# Interface swaps in a minibinder against a Pseudonocardia STAS domain protein

The starting design is a 72-residue minibinder that lays two helices against a STAS domain protein from Pseudonocardia.

Target sequence: MGRPGSGRPGADTGFAIVGGDTDGFECMLDTVPIDRRTPGTIVVLRMTGKIDSGTQREMQSSLCAGLRARPRHLLIDLSGVTFCGVRAFGLLEQGVRIAAEGRIGYALCGCSPHPERVAMTLWGSAGPGRHRSVAAAVATIRAARALQDRSTSSAMEGSSGGRPPTM

Starting binder: MDLSKYPPDVQILIRQMLIVVDEVDLEDSDMLLKVIDFVKANPNDPKKWKKKNKKELKKFRKLYKKVIKKLQ

All structures and binding effects here are computed, not measured.

On the binder's first helix, Leu18 and Val21 rest against target Val86, with Leu18 also reaching target Leu122. Binder Asp22 hydrogen-bonds to the backbone of target Val86 and Arg87, and both it and binder Glu23 form salt bridges with that arginine. The binder's second helix, from Leu26 to Lys40, runs past target Phe83, His114, Arg117, Val118 and Thr121. Binder Met1, in a loop, lies against target Thr121 and Leu122.

Every swap is made in the binder, starting from the current lead, the best design so far.

## L18R and I19V

The predicted interface is far worse than that of the starting design. Binder Leu18 sits against target Val86 and Leu122, while Ile19 only grazes target Arg87. The variant cannot be placed reliably. A charge between nonpolar side chains is a plausible cause, though the swaps are not separated.

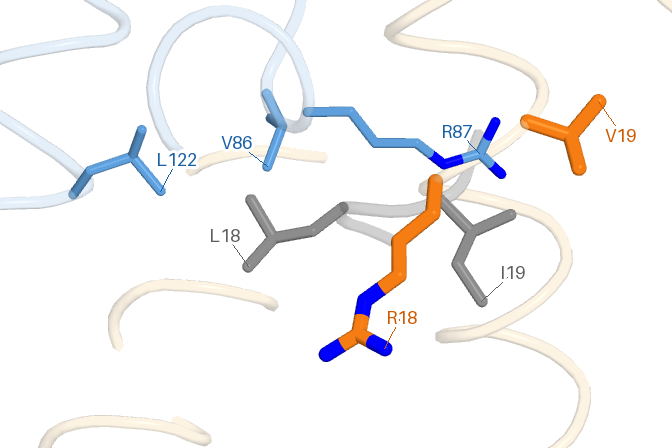
L18R and I19V near target Val86, Arg87 and Leu122, with old side chains gray, new ones orange and target residues blue. The close-ups each come from a single predicted structure, whose polar contacts are dashed; the text goes by what most predictions agree on, which may be fewer bonds.

## E23P and L26V

After these swaps, the binder likely binds far more loosely, and no clear docking emerges. Proline removes the Glu23 salt bridge to target Arg87 and may distort the first helix. Valine has less reach than Leu26, which touches target Phe83 and His114.

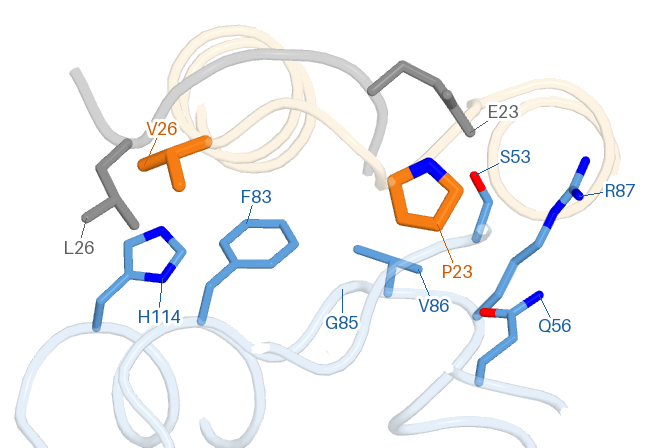
E23P and L26V with target residues including Phe83, Arg87 and His114.

## M1Q and K40E

If this pair is introduced, binding is expected to weaken sharply. Glutamine puts a polar group where Met1 meets target Thr121 and Leu122. Glutamate cannot donate the hydrogen bond that Lys40 gives the target Thr121 backbone. Either could explain why the complex becomes uncertain.

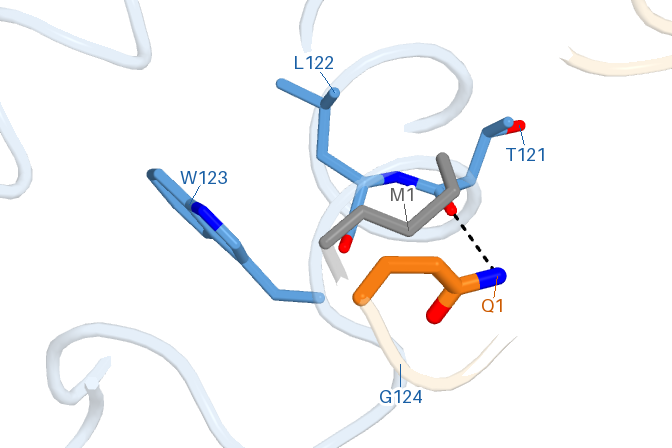
M1Q beside target Thr121, Leu122, Trp123 and Gly124.

## D30N and L33F

Where these swaps are made, predicted affinity slips. Binder Asp30 hydrogen-bonds to target His114 and pairs with target Arg117, whereas neutral Asn30 only brushes them. Phe33 keeps leucine's contacts with target Val118 and Thr121 but not Arg117. Binder Leu26 also leaves target Phe83, and Ser29 loses its hydrogen bond to target His114.

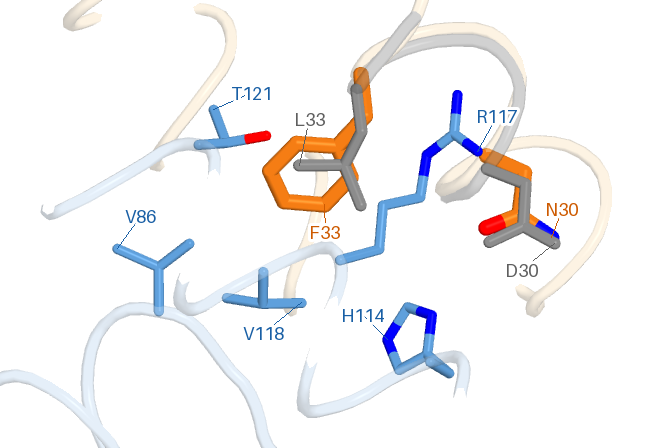
D30N and L33F facing target His114, Arg117, Val118 and Thr121.

## L26E and D37N

Per the model, this pair probably enhances recognition of the target. Binder Glu26 gives up leucine's contact with target Phe83, stays against His114 and gains a salt bridge to Arg117. Further along the second helix, Asn37 keeps aspartate's hydrogen bond to target Thr121 and also nestles against it.

A second acid beside target Arg117 plausibly helps, but the binder shifts as well, and neither swap is tested alone. Both carry forward as the current lead.

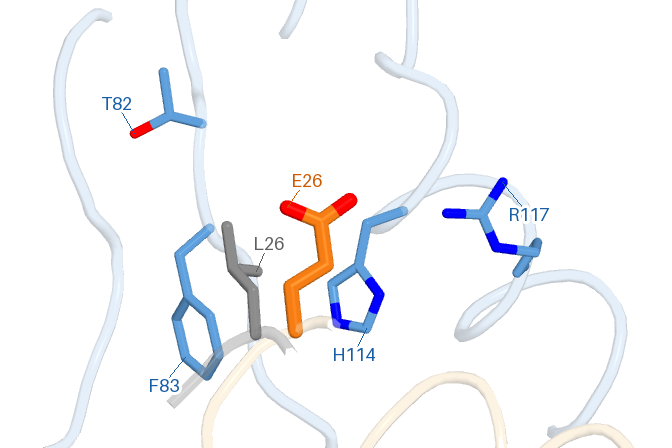
L26E among target Thr82, Phe83, His114 and Arg117.

## L18G and I36V

The modelled interface is far poorer than the current lead's, with no dependable placement. In the lead, binder Leu18 touches target Leu122 and Ile36 touches target Thr121. Both swaps remove nonpolar surface, and glycine may also loosen the first helix.

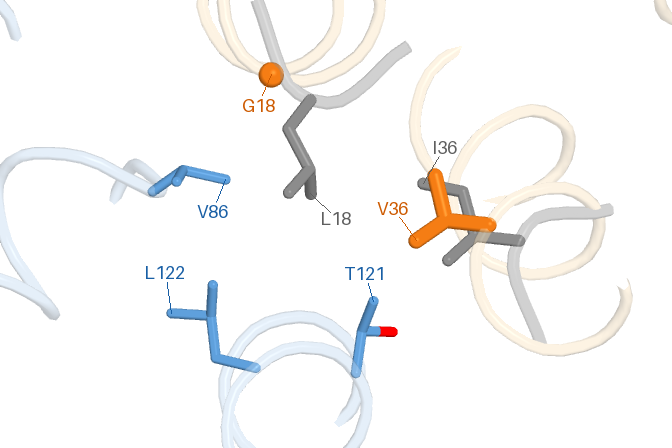
L18G and I36V near target Val86, Thr121 and Leu122.

## L18N and K40R

With these swaps, the binder is predicted to hold far more loosely, and its position is unresolved. Polar Asn18 seems a poor partner for target Leu122. Arg40 retains lysine's charge, but its broader tip may not reproduce the bond to the target Thr121 backbone.

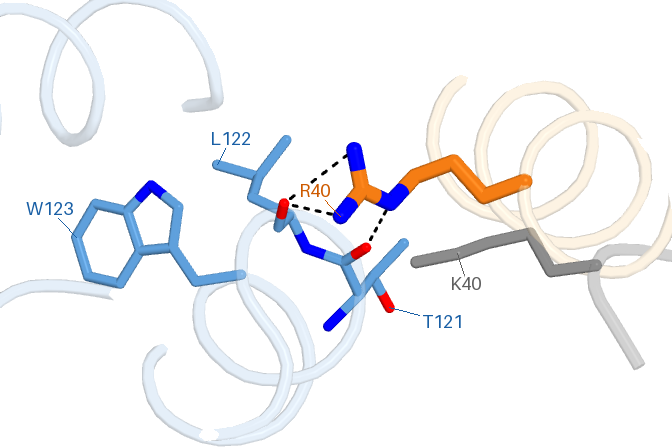
K40R beside target Thr121, Leu122 and Trp123.

## S29V and D30S

If these swaps enter the second helix, computed binding weakens greatly. Both original side chains hydrogen-bond to target His114, and Asp30 also pairs with target Arg117. Val29 finds no lasting contact, and Ser30 scarcely reaches the arginine. The binder shifts, losing its Glu26 salt bridge and Asn37 packing, which suggests that this pair helps position the helix.

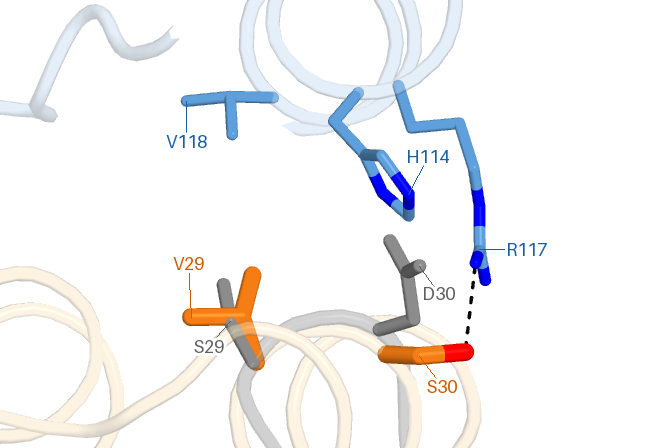
S29V and D30S opposite target His114, Arg117 and Val118.

## D22A and K40R

Here predicted affinity falls steeply, and no convincing complex forms. Alanine cannot make the Asp22 hydrogen bonds to the backbone of target Val86 and Arg87, or its salt bridge. That loss is a likely cause, although Arg40 may also disturb the bond to target Thr121.

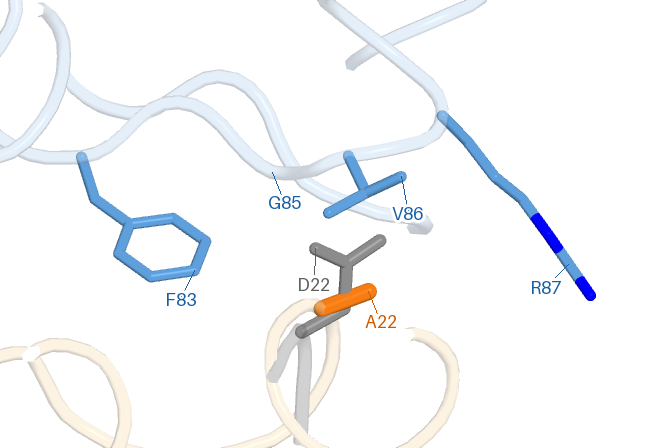
D22A next to target Phe83, Gly85, Val86 and Arg87.

## D22N and L33F

Per the model, this pair probably impairs recognition severely. Asn22 lacks the charge that complements target Arg87, and Phe33 adds bulk where leucine fits against target Arg117, Val118 and Thr121. The docking is too uncertain to show what either new side chain does.

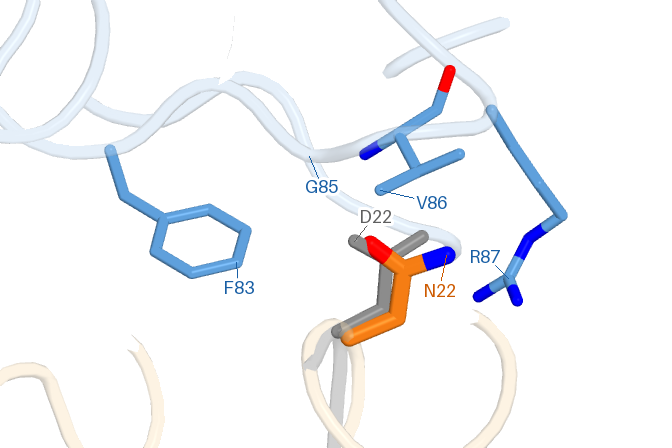
D22N near target Phe83, Gly85, Val86 and Arg87, with the variant laid onto the earlier design's pose.

## Q16E and V21I

The predicted interface is better than that of the current lead. Binder Ile21 rests on target Val86 as valine does, and its extra carbon may fill the space more snugly. Neither Gln16 nor Glu16, also on the first helix, holds a lasting target contact, though added negative charge could suit this arginine-bearing site from a distance. The contacts do not settle which swap helps. Both join L26E and D37N in the current lead.

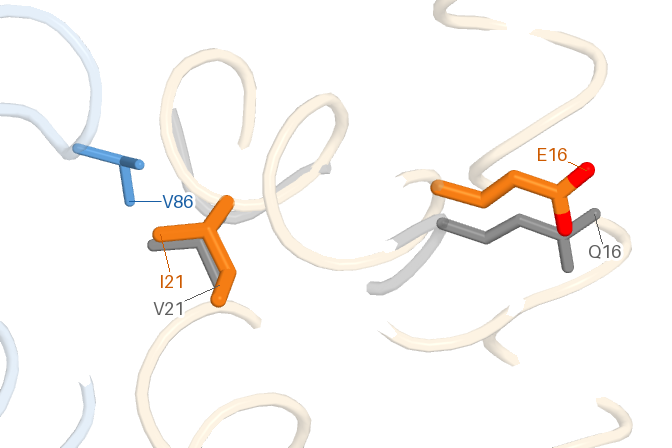
Q16E and V21I shown with target Val86.

## M1V and D22H

After these swaps, the binder likely binds much more weakly, with no well-defined position. Histidine puts a bulky, mostly neutral ring where Asp22 meets the target backbone and Arg87. Valine shortens the side chain that Met1 extends to target Thr121 and Leu122.

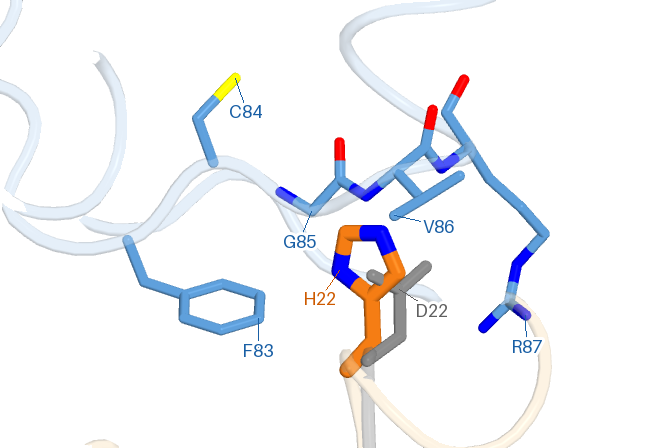
D22H near target Phe83 through Arg87, with the variant superimposed on the earlier design's pose.

## E23Q and E26S

If these two are introduced, binding is expected to weaken greatly. Two salt bridges disappear, binder Glu23 to target Arg87 and binder Glu26 to target Arg117. Gln23 makes no persistent contact, and Ser26 only skims target His114, suggesting that polarity alone does not replace these acids.

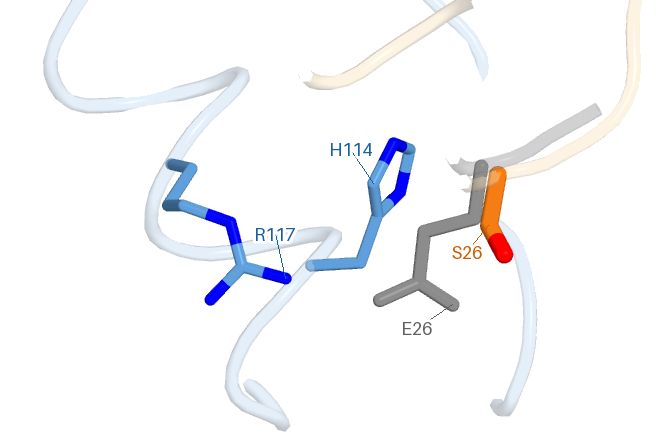
E26S beside target His114 and Arg117.

## E23W and E26K

Where these swaps are made, modelled affinity drops. The same two salt bridges go and the binder shifts, leaving Trp23 grazing target Ser53. Lys26 still lies against target His114. That retained packing might explain why the loss is smaller than in the previous variant, despite the reversed charge.

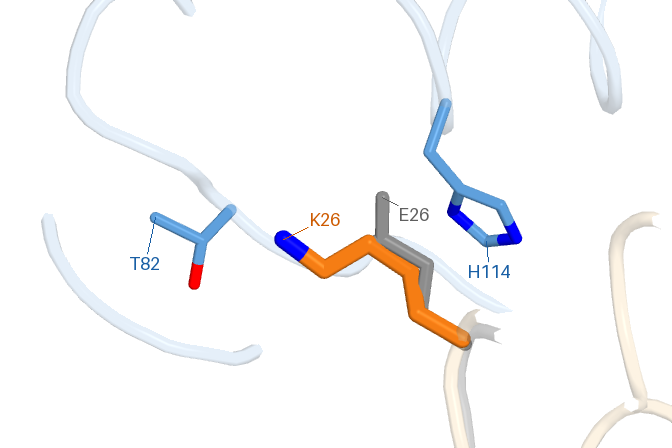
E26K near target Thr82 and His114, with the old binder laid onto the new pose.

## S29A and L33I

The model suggests that this pair badly impairs recognition. Ala29 lacks the hydroxyl that bonds to target His114 and hardly meets that residue. Ile33 keeps leucine's contacts with target Arg117 and Val118 but misses Thr121, perhaps because it branches closer to the backbone.

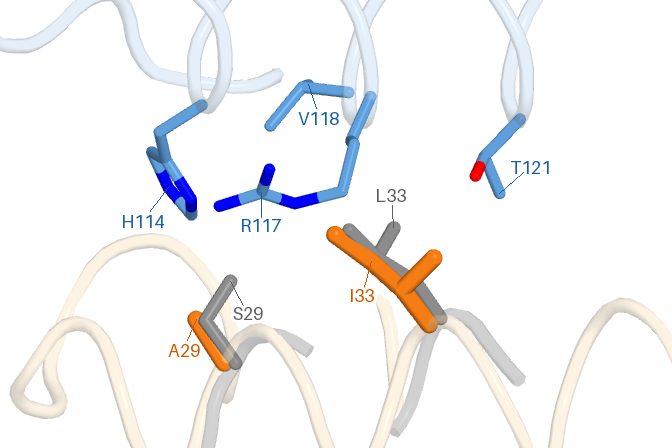
S29A and L33I facing target His114, Arg117, Val118 and Thr121.

## M1V and L18Y

The computed interface is far worse than the current lead's, and the variant has no trustworthy docking. Tyrosine may be too large or polar for the place Leu18 occupies by target Val86 and Leu122. Valine may also fall short of the Met1 contacts with target Thr121 and Leu122.

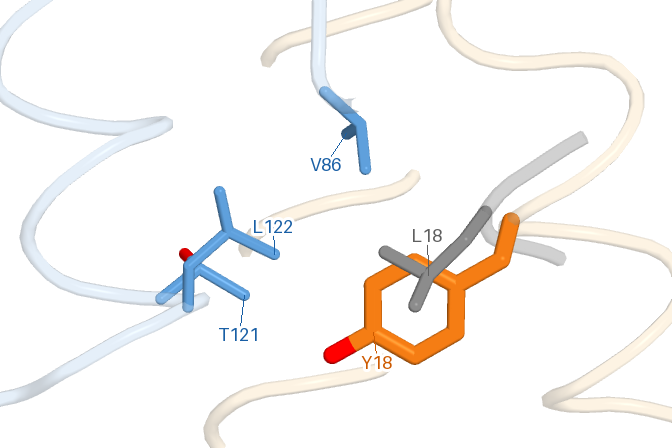
L18Y among target Val86, Thr121 and Leu122.

## I21A and D22N

After these swaps, the binder is expected to bind far more loosely. Ala21 loses isoleucine's contact with target Val86 and only brushes Phe83. Asn22 keeps the hydrogen bonds to the target backbone but not the salt bridge, so those bonds appear insufficient here. Target Arg117 also loses its pairing with binder Glu26 and now has the like charge of binder Lys34 nearby.

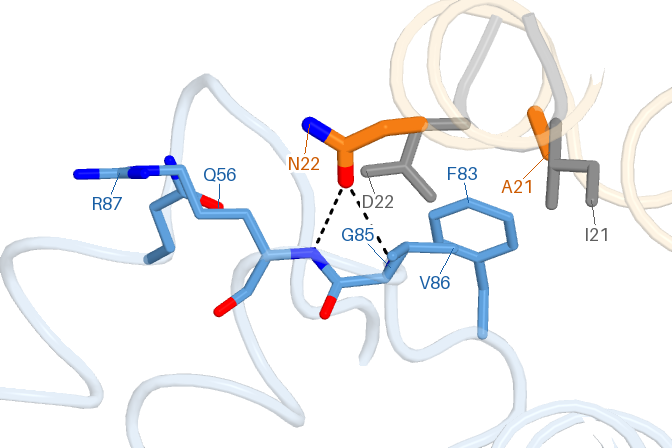
I21A and D22N with target residues including Phe83, Gly85, Val86 and Arg87.

## The final design and what the target favors

The best design carries Q16E, V21I, L26E and D37N. It is predicted to bind far better than the start, with a confidently modelled interface.

Final binder: MDLSKYPPDVQILIREMLIVIDEVDEEDSDMLLKVINFVKANPNDPKKWKKKNKKELKKFRKLYKKVIKKLQ

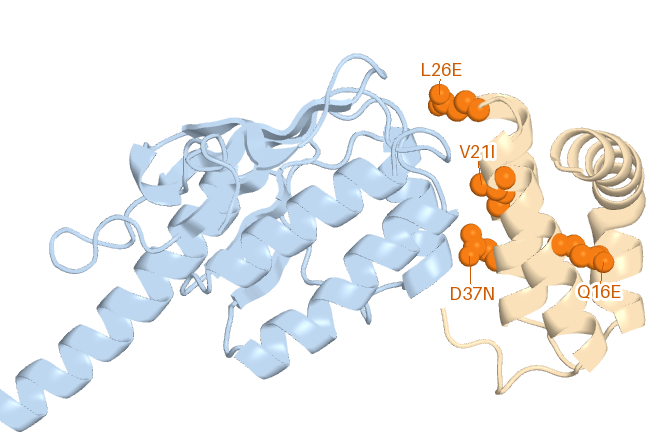
The final complex, with the target pale blue, the binder pale orange and side chains that differ from the start as orange spheres.

The predictions favor acids facing the target's two interface arginines: binder Asp22 and Glu23 for Arg87, and binder Glu26 and Asp30 for Arg117. Asp22 also fits against the target backbone, and every variant replacing it fares far worse.

For the nonpolar surface, they favor binder Leu18 and Ile21 on target Val86, Met1 and Leu18 on target Leu122, Leu33 across target Arg117, Val118 and Thr121, and Ile36 on that same threonine. Hydrogen bonds complete the fit, from the small binder Ser29 to target His114 and from binder Asn37 and Lys40 to target Thr121.

The predictions argue against neutralizing or reversing the interface acids, removing the Ser29 hydroxyl, or making the nonpolar contacts smaller, polar or aromatic. Because every variant pairs two swaps, each single-position preference remains an inference.